# A minibinder against the UmuC domain of DNA polymerase kappa

The target, from the UmuC domain of Schizosaccharomyces pombe DNA polymerase kappa: IVHVDCDAFYASIEELKNPKLKSLPMAVGKSVLCTANYVARKFGVRSAMPEFIARKICPDLVVIPLNLSEYAIKSKEIQNVLAQYDSNLCPASIDEFYMNLTSHLRLQELAFTVENITMVVEKIRKQVHEETGVTVSCGIAANKLLAKIASNKRKPNNQFFIPFDEIGISKFMNDLPVREVSGIG

The starting binder, 85 residues long: SAALVARRRRNIRRWLALLGIEPDNPAQEKKIRDLIAKVIRETQKVLDQASPAVKRRFRRTAKDSGLSSYDKLEKLILIYWEIMQ

Backbone model:
Amino acid sequence: IVHVDCDAFYASIEELKNPKLKSLPMAVGKSVLCTANYVARKFGVRSAMPEFIARKICPDLVVIPLNLSEYAIKSKEIQNVLAQYDSNLCPASIDEFYMNLTSHLRLQELAFTVENITMVVEKIRKQVHEETGVTVSCGIAANKLLAKIASNKRKPNNQFFIPFDEIGISKFMNDLPVREVSGIG
Amino acid sequence: SAALVARRRRNIRRWLALLGIEPDNPAQEKKIRDLIAKVIRETQKVLDQASPAVKRRFRRTAKDSGLSSYDKLEKLILIYWEIMQ
């Protein structure tokens, strides 16, 4: 299973519209922020934070109103790329997707190996970036829950593979902060 | 829910820590009181959106002389968040 998570989705779309925002602390929202770009996140600005608090934490913060219709269009562009690799793509939200590469590897006559899976996921991330202008982070694991955790490990614009065997899973789970684990058996 | 409220309070404490505000620090009393005034002003701008129960809680919390300044600040921010969710 691969979990695909769009990096600071609303903010990255606004950065595409106005490239000057890439070097500025910026967030998308209204009185409560929805998404912050990675410059703003370095100051501690996060989603769900009230704007006036965020401006106290980060006085130079640029706040941009939501444009959900544009974000939905970009989400569809990303889905169209991902669907080329899994026709049964599972959208979890506007900016998160689950996919299974087994059929793609078979059709490309590639063995189901860590090397080949990692290569295909890297190709997917590059293609999404090239065709849509936004980046994604991917988690690769035996199930959806582990894949979602893995996608957060090396954000942004990166990927993380959790080995499918018990030793690799145990090592990964032991290295996580307790808060990042949602009761995995 | 109580779990949601607890998570929101932890987030507010983290935000206050980023501003350099600590509980039980008398040297920060003026800074905390200035921020309380700001939160009250911002909440008043949106108070019309609040239910009658939330309006009463806001007024009661703002006037509560039994709360430490830090606890009052935290509670007022939580009320603002509840209105704006």

The target's site combines helical residues, including Phe52, Ile53, Lys56 and Ile57, with loop residues such as Ser31, Val32, Gly44, Ala48, Met49 and Pro50. The binder meets this largely nonpolar surface with helices 1, 2 and 4.

All structures and outcomes here are computed predictions, with no laboratory measurement behind them. Each round makes replacements in the best binder so far, called the reference, and they carry forward only where stated.

## The periphery

Would changing Asn25 to Asp and Val54 to Ala make a stronger or a weaker candidate? Neither; the prediction is about the same. Binder position 25 lies in a loop and 54 in helix 3, and neither keeps steady contact with the target before or after. Binder Arg10 gains a hydrogen bond to the backbone of target Ile184, without evident benefit.

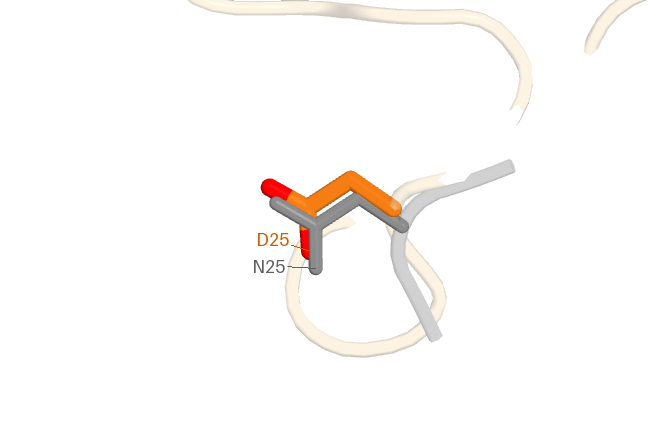
Asn25 to Asp, with the old side chain gray and the new one orange; target residues, blue in close-ups, are too distant to appear here. These views use one predicted model apiece and draw its polar contacts as dashes; the text counts only contacts that most of the models share.

## Around target Pro50 and Phe52

After Arg14 to Gln and Val39 to Leu, how well does the binder bind? Far less well, by prediction. In the reference, Val39 on helix 2 rests against target Phe52, while Arg14 on helix 1 has no steady target partner. The variant cannot be placed reliably. Leucine's extra bulk may crowd Phe52, but its effect is not isolated.

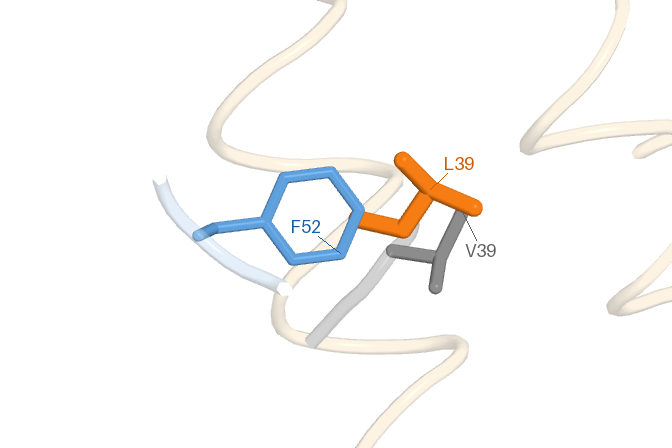
Val39 to Leu, beside target Phe52.

Following Val39 to Met and Tyr80 to Ser, how does the binder compare with the reference? Its predicted binding is far worse. Both original residues touch target Phe52, and Tyr80, on helix 4, also meets target Pro50. No dependable arrangement emerges for the variant. Lengthening one side chain while removing the other's ring plausibly spoils the fit around Phe52.

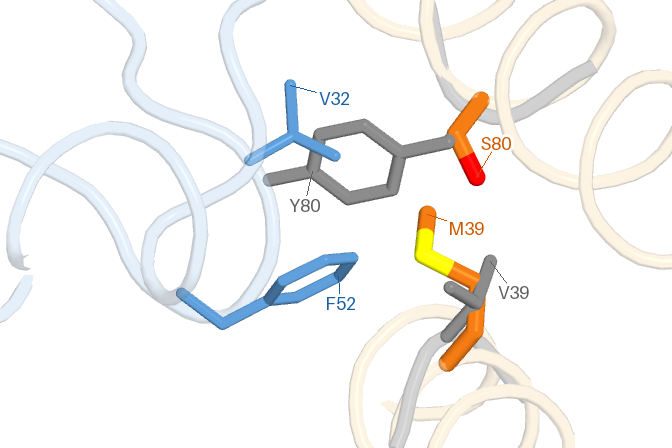
Tyr80 to Ser and Val39 to Met near target Val32 and Phe52, with the old binder laid onto the new pose.

Would Trp15 to Met with Val39 to Tyr strengthen or weaken binding? Weaken it greatly, the prediction suggests. Trp15 on helix 1 spreads across target Ala48, Met49, Pro50 and Ile53, a surface that slender methionine probably cannot cover. Tyrosine may also be too large beside target Phe52. With the variant's placement uncertain, either could be responsible.

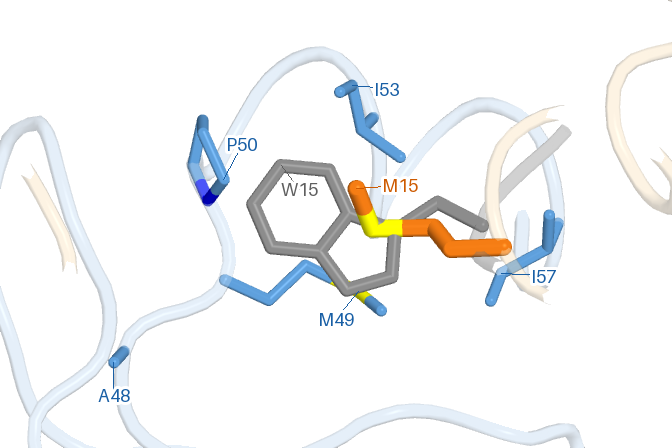
Trp15 to Met, among target Ala48, Met49, Pro50, Ile53 and Ile57.

After Arg14 to Lys and Trp15 to Tyr, how well is the binder expected to bind? Far less well than before. The replacements preserve positive charge and aromatic character, yet yield no trustworthy complex. Since Trp15 has steady target contacts and Arg14 does not, the smaller ring is the likelier cause, though this is an inference.

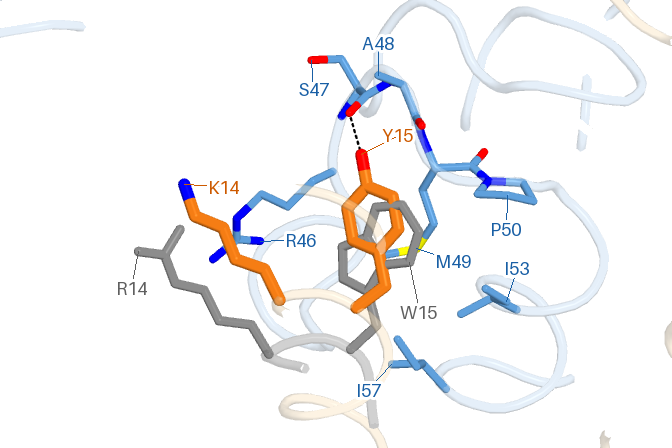
Trp15 to Tyr and Arg14 to Lys, with target Arg46 through Pro50, Ile53 and Ile57.

Following Val39 to Thr and Asp71 to Gln, how does the binder compare? It is predicted to bind better, and both replacements enter the reference. Threonine keeps valine's contact with target Phe52, offering a similar branched shape with a hydroxyl group. Position 71, on helix 4, loses a negative charge but has no steady target contact in either form. The contacts do not explain the gain.

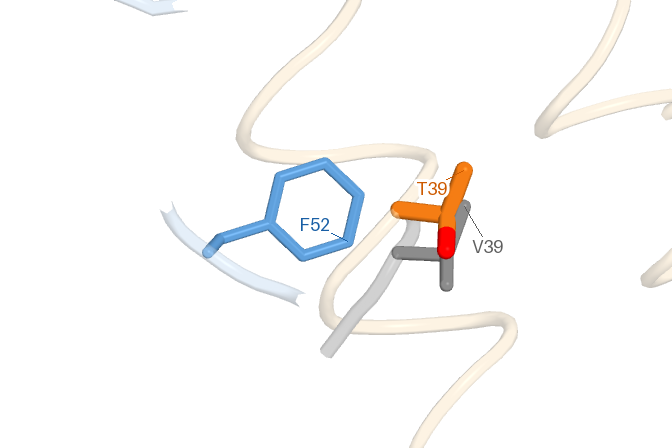
Val39 to Thr, next to target Phe52.

Would Lys38 to Tyr with Thr39 to Ile give a stronger or a weaker candidate? Much weaker, as modelled. These helix 2 neighbors both lie against target Phe52 in the reference, and the variant has no reliable placement. Every residue larger than valine tried at 39 accompanies a steep decline, suggesting limited room, although each comes with another replacement.

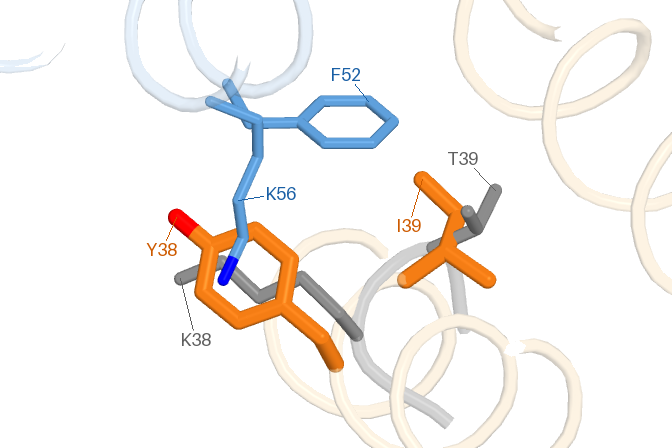
Lys38 to Tyr and Thr39 to Ile, near target Phe52 and Lys56.

After Arg7 to Thr and Tyr80 to Met, how well does the binder bind? Far less well, by prediction. Arg7 on helix 1 only grazes target Ser182 and Gly183, and threonine finds no steady partner. In the reference, Tyr80 touches target Pro50 and Phe52 and hydrogen-bonds to the backbone of target Ser31. Methionine reaches Ser31 and Pro50 but loses that bond and Phe52.

Binder Leu18 and Thr39 also part from target Gly44 and Phe52, respectively, and binder Trp81 loses its hydrogen bond to the backbone of target Ala48. The tyrosine may therefore help seat the wider interface.

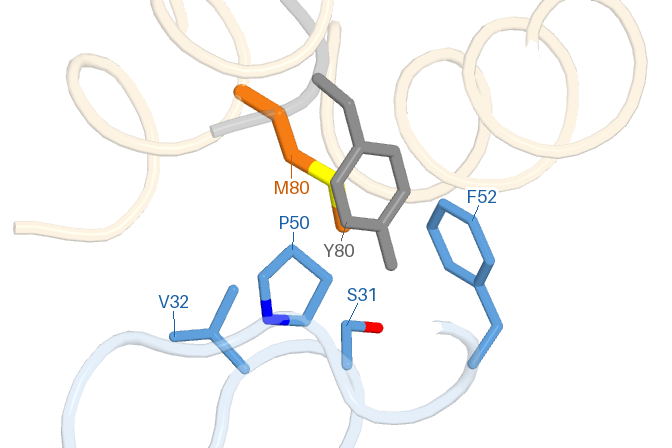
Tyr80 to Met, with target Ser31, Val32, Pro50 and Phe52.

## Around target Lys56 and Ile57

Following Leu18 to Thr and Lys38 to Gly, how does the binder compare with the reference? Its computed binding is slightly worse. On helix 1, the shorter Thr18 keeps target Ile57 but loses Gly44, while glycine at 38 gives up target Phe52. Binder Trp81 also separates from target Ala48, and binder Met84 from target Val32. The small penalty suggests that these contacts are not essential.

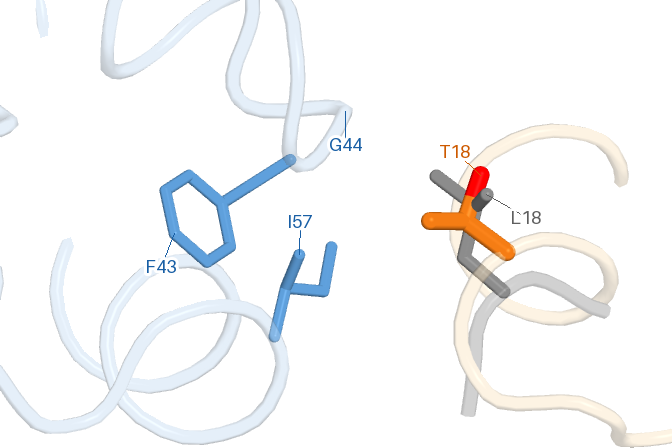
Leu18 to Thr, near target Phe43, Gly44 and Ile57.

Would Leu19 to Ala with Asp48 to Gly strengthen or weaken binding? The prediction is much weaker binding. Leu19 on helix 1 spans target Lys56 and Ile57, whereas alanine reaches only Ile57. Binder Leu18 shifts from target Ile57 to Arg46, binder Arg14 meets target Arg179, and binder Trp81 and Met84 lose their packing against target Ala48 and Val32. Lost nonpolar bulk may be responsible. However, although binder position 48 has no steady target contact, a flexible glycine there could destabilize helix 2.

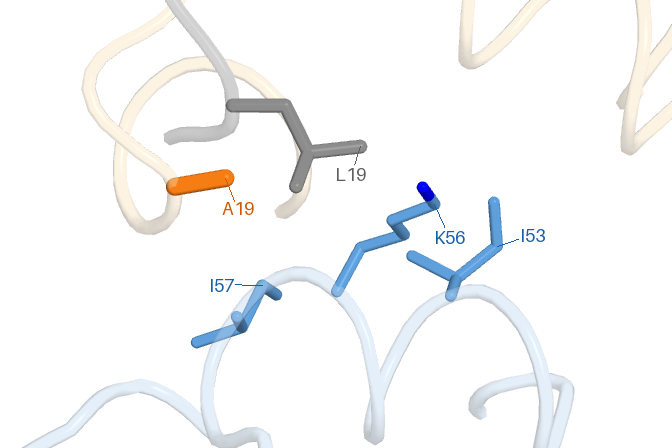
Leu19 to Ala, facing target Ile53, Lys56 and Ile57.

After Leu19 to Met and Tyr80 to Lys, how well is the binder expected to bind? Far less well, with no convincing complex to inspect. Methionine changes the shape offered to target Lys56 and Ile57, while lysine puts a charge where a ring met target Pro50 and Phe52. That charge seems poorly suited to nonpolar partners, but the two effects cannot be separated.

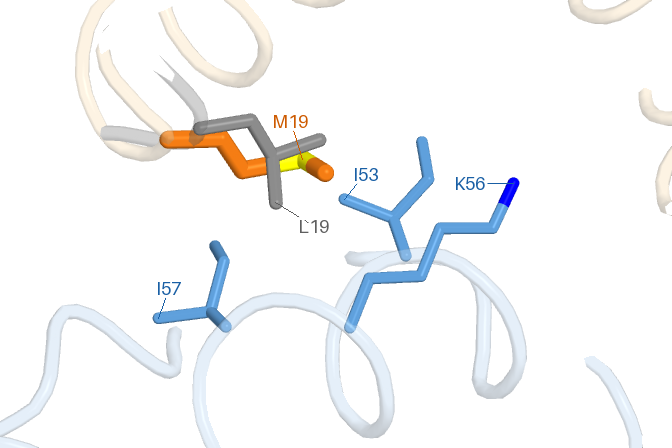
Leu19 to Met, facing target Ile53, Lys56 and Ile57.

Following Lys38 to Glu and Ile77 to Leu, how does the binder compare? It is predicted to bind better, and both replacements join the reference. Glu38 retains target Phe52 and adds a salt bridge to target Lys56, replacing a like charge with an opposite one. On helix 4, Leu77 keeps target Ile53 and also reaches Phe52. Either could supply the gain. Meanwhile, binder Arg14 gains a hydrogen bond to the backbone of target Gly44, and binder Trp81 loses its bond to target Ala48.

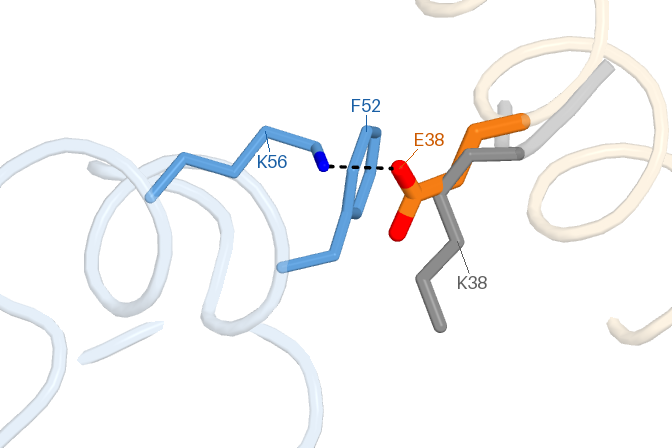
Lys38 to Glu, with target Phe52 and Lys56.

## The periphery and the target's Ala48 to Pro50 loop

Would Ile32 to Thr with Lys75 to Glu make a stronger or a weaker candidate? Neither; it is modelled as roughly equivalent. These positions, on helices 2 and 4, lack steady target contacts before and after. Binder Leu35 picks up target Phe52, to no apparent advantage.

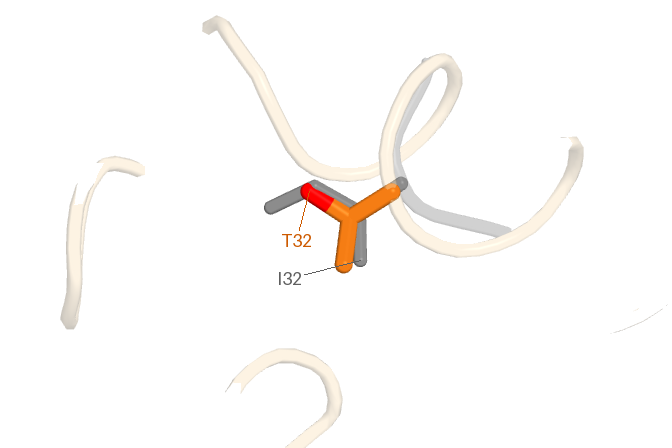
Ile32 to Thr, with no target residue near enough to draw.

After Lys75 to Glu and Trp81 to Leu, how well does the binder bind? About as well as before, by prediction. Position 81 on helix 4 trades target Ala48 for Pro50, while 75 still has no steady partner. Binder Arg14 loses its bond to target Gly44 but also escapes the like charge of target Arg46, and binder Leu35 leaves target Lys56. These changes may offset one another.

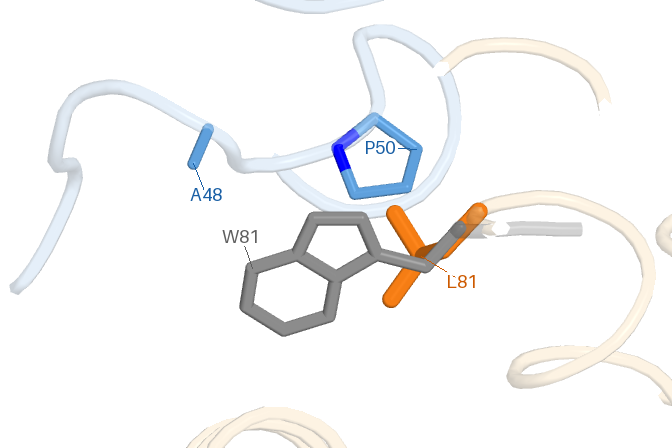
Trp81 to Leu, beside target Ala48 and Pro50.

Following Ile32 to Thr and Trp81 to Leu together, how does the binder compare? Its predicted binding is slightly better, and both replacements are kept. Leu81 again exchanges target Ala48 for Pro50, a suitable nonpolar partner, this time without losses elsewhere. Position 32 still makes no steady contact. Neither replacement helps when paired with Glu75, so the small gain cannot be assigned to one.

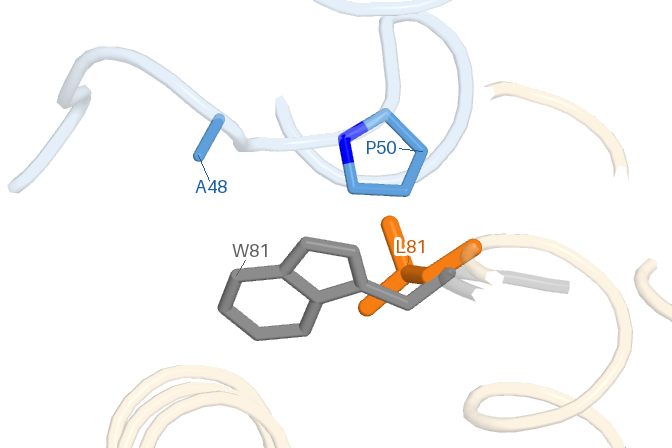
Trp81 to Leu, shown with target Ala48 and Pro50.

Would Trp15 to Tyr with Tyr80 to His give a stronger or a weaker candidate? Weaker, the prediction suggests. Tyr15 keeps target Met49 and Ile53 but loses Ala48 and Pro50. His80 retains target Pro50 and Phe52, and binder Met84 gains target Ser31. Reduced coverage of the loop by position 15 is a plausible cause, though the smaller, more polar histidine may contribute.

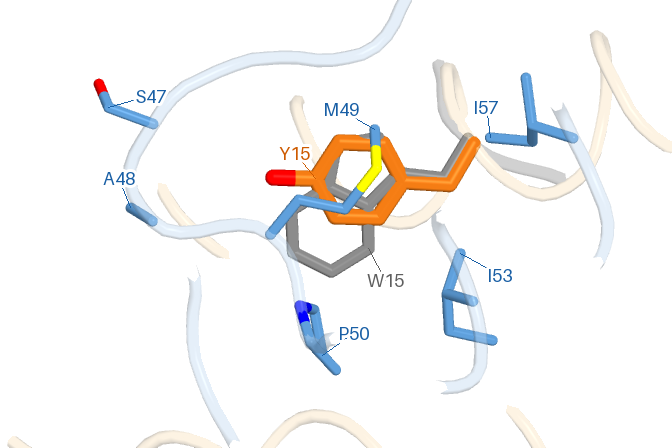
Trp15 to Tyr, with target Ser47 through Pro50, Ile53 and Ile57.

## The whole interface

The best design carries Ile32 to Thr, Lys38 to Glu, Val39 to Thr, Asp71 to Gln, Ile77 to Leu and Trp81 to Leu. It is predicted to bind far better than the start, with a confidently modelled interface.

Its sequence: SAALVARRRRNIRRWLALLGIEPDNPAQEKKTRDLIAETIRETQKVLDQASPAVKRRFRRTAKDSGLSSYQKLEKLLLIYLEIMQ

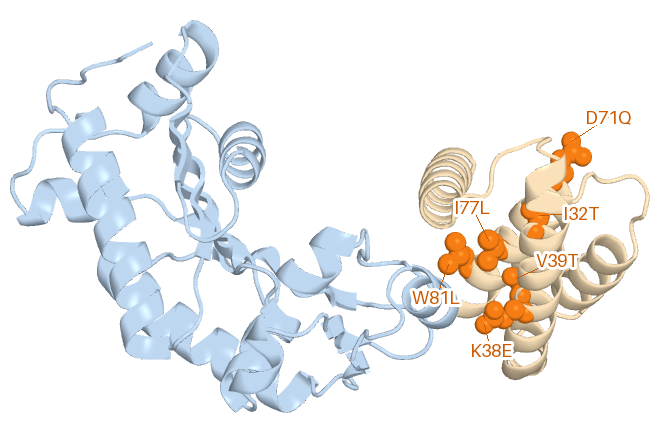
The final complex, with the target pale blue, the binder pale orange and side chains that differ from the start as orange spheres.

The predictions favor a binder that surrounds target Pro50, Phe52 and Ile53 with closely fitted side chains: broad tryptophan at 15, aromatic tyrosine at 80, compact threonine at 39 and leucine at 77. They also favor leucines at 18 and 19 against target Ile57, and glutamate at 38 opposite target Lys56. Binder position 81 accepts either leucine or tryptophan.

They disfavor enlarging binder residue 39, shrinking 15 or 19, and removing the ring at 80. Because the replacements come in pairs, these preferences are best supported where they recur with different partners, as at 15, 39 and 80.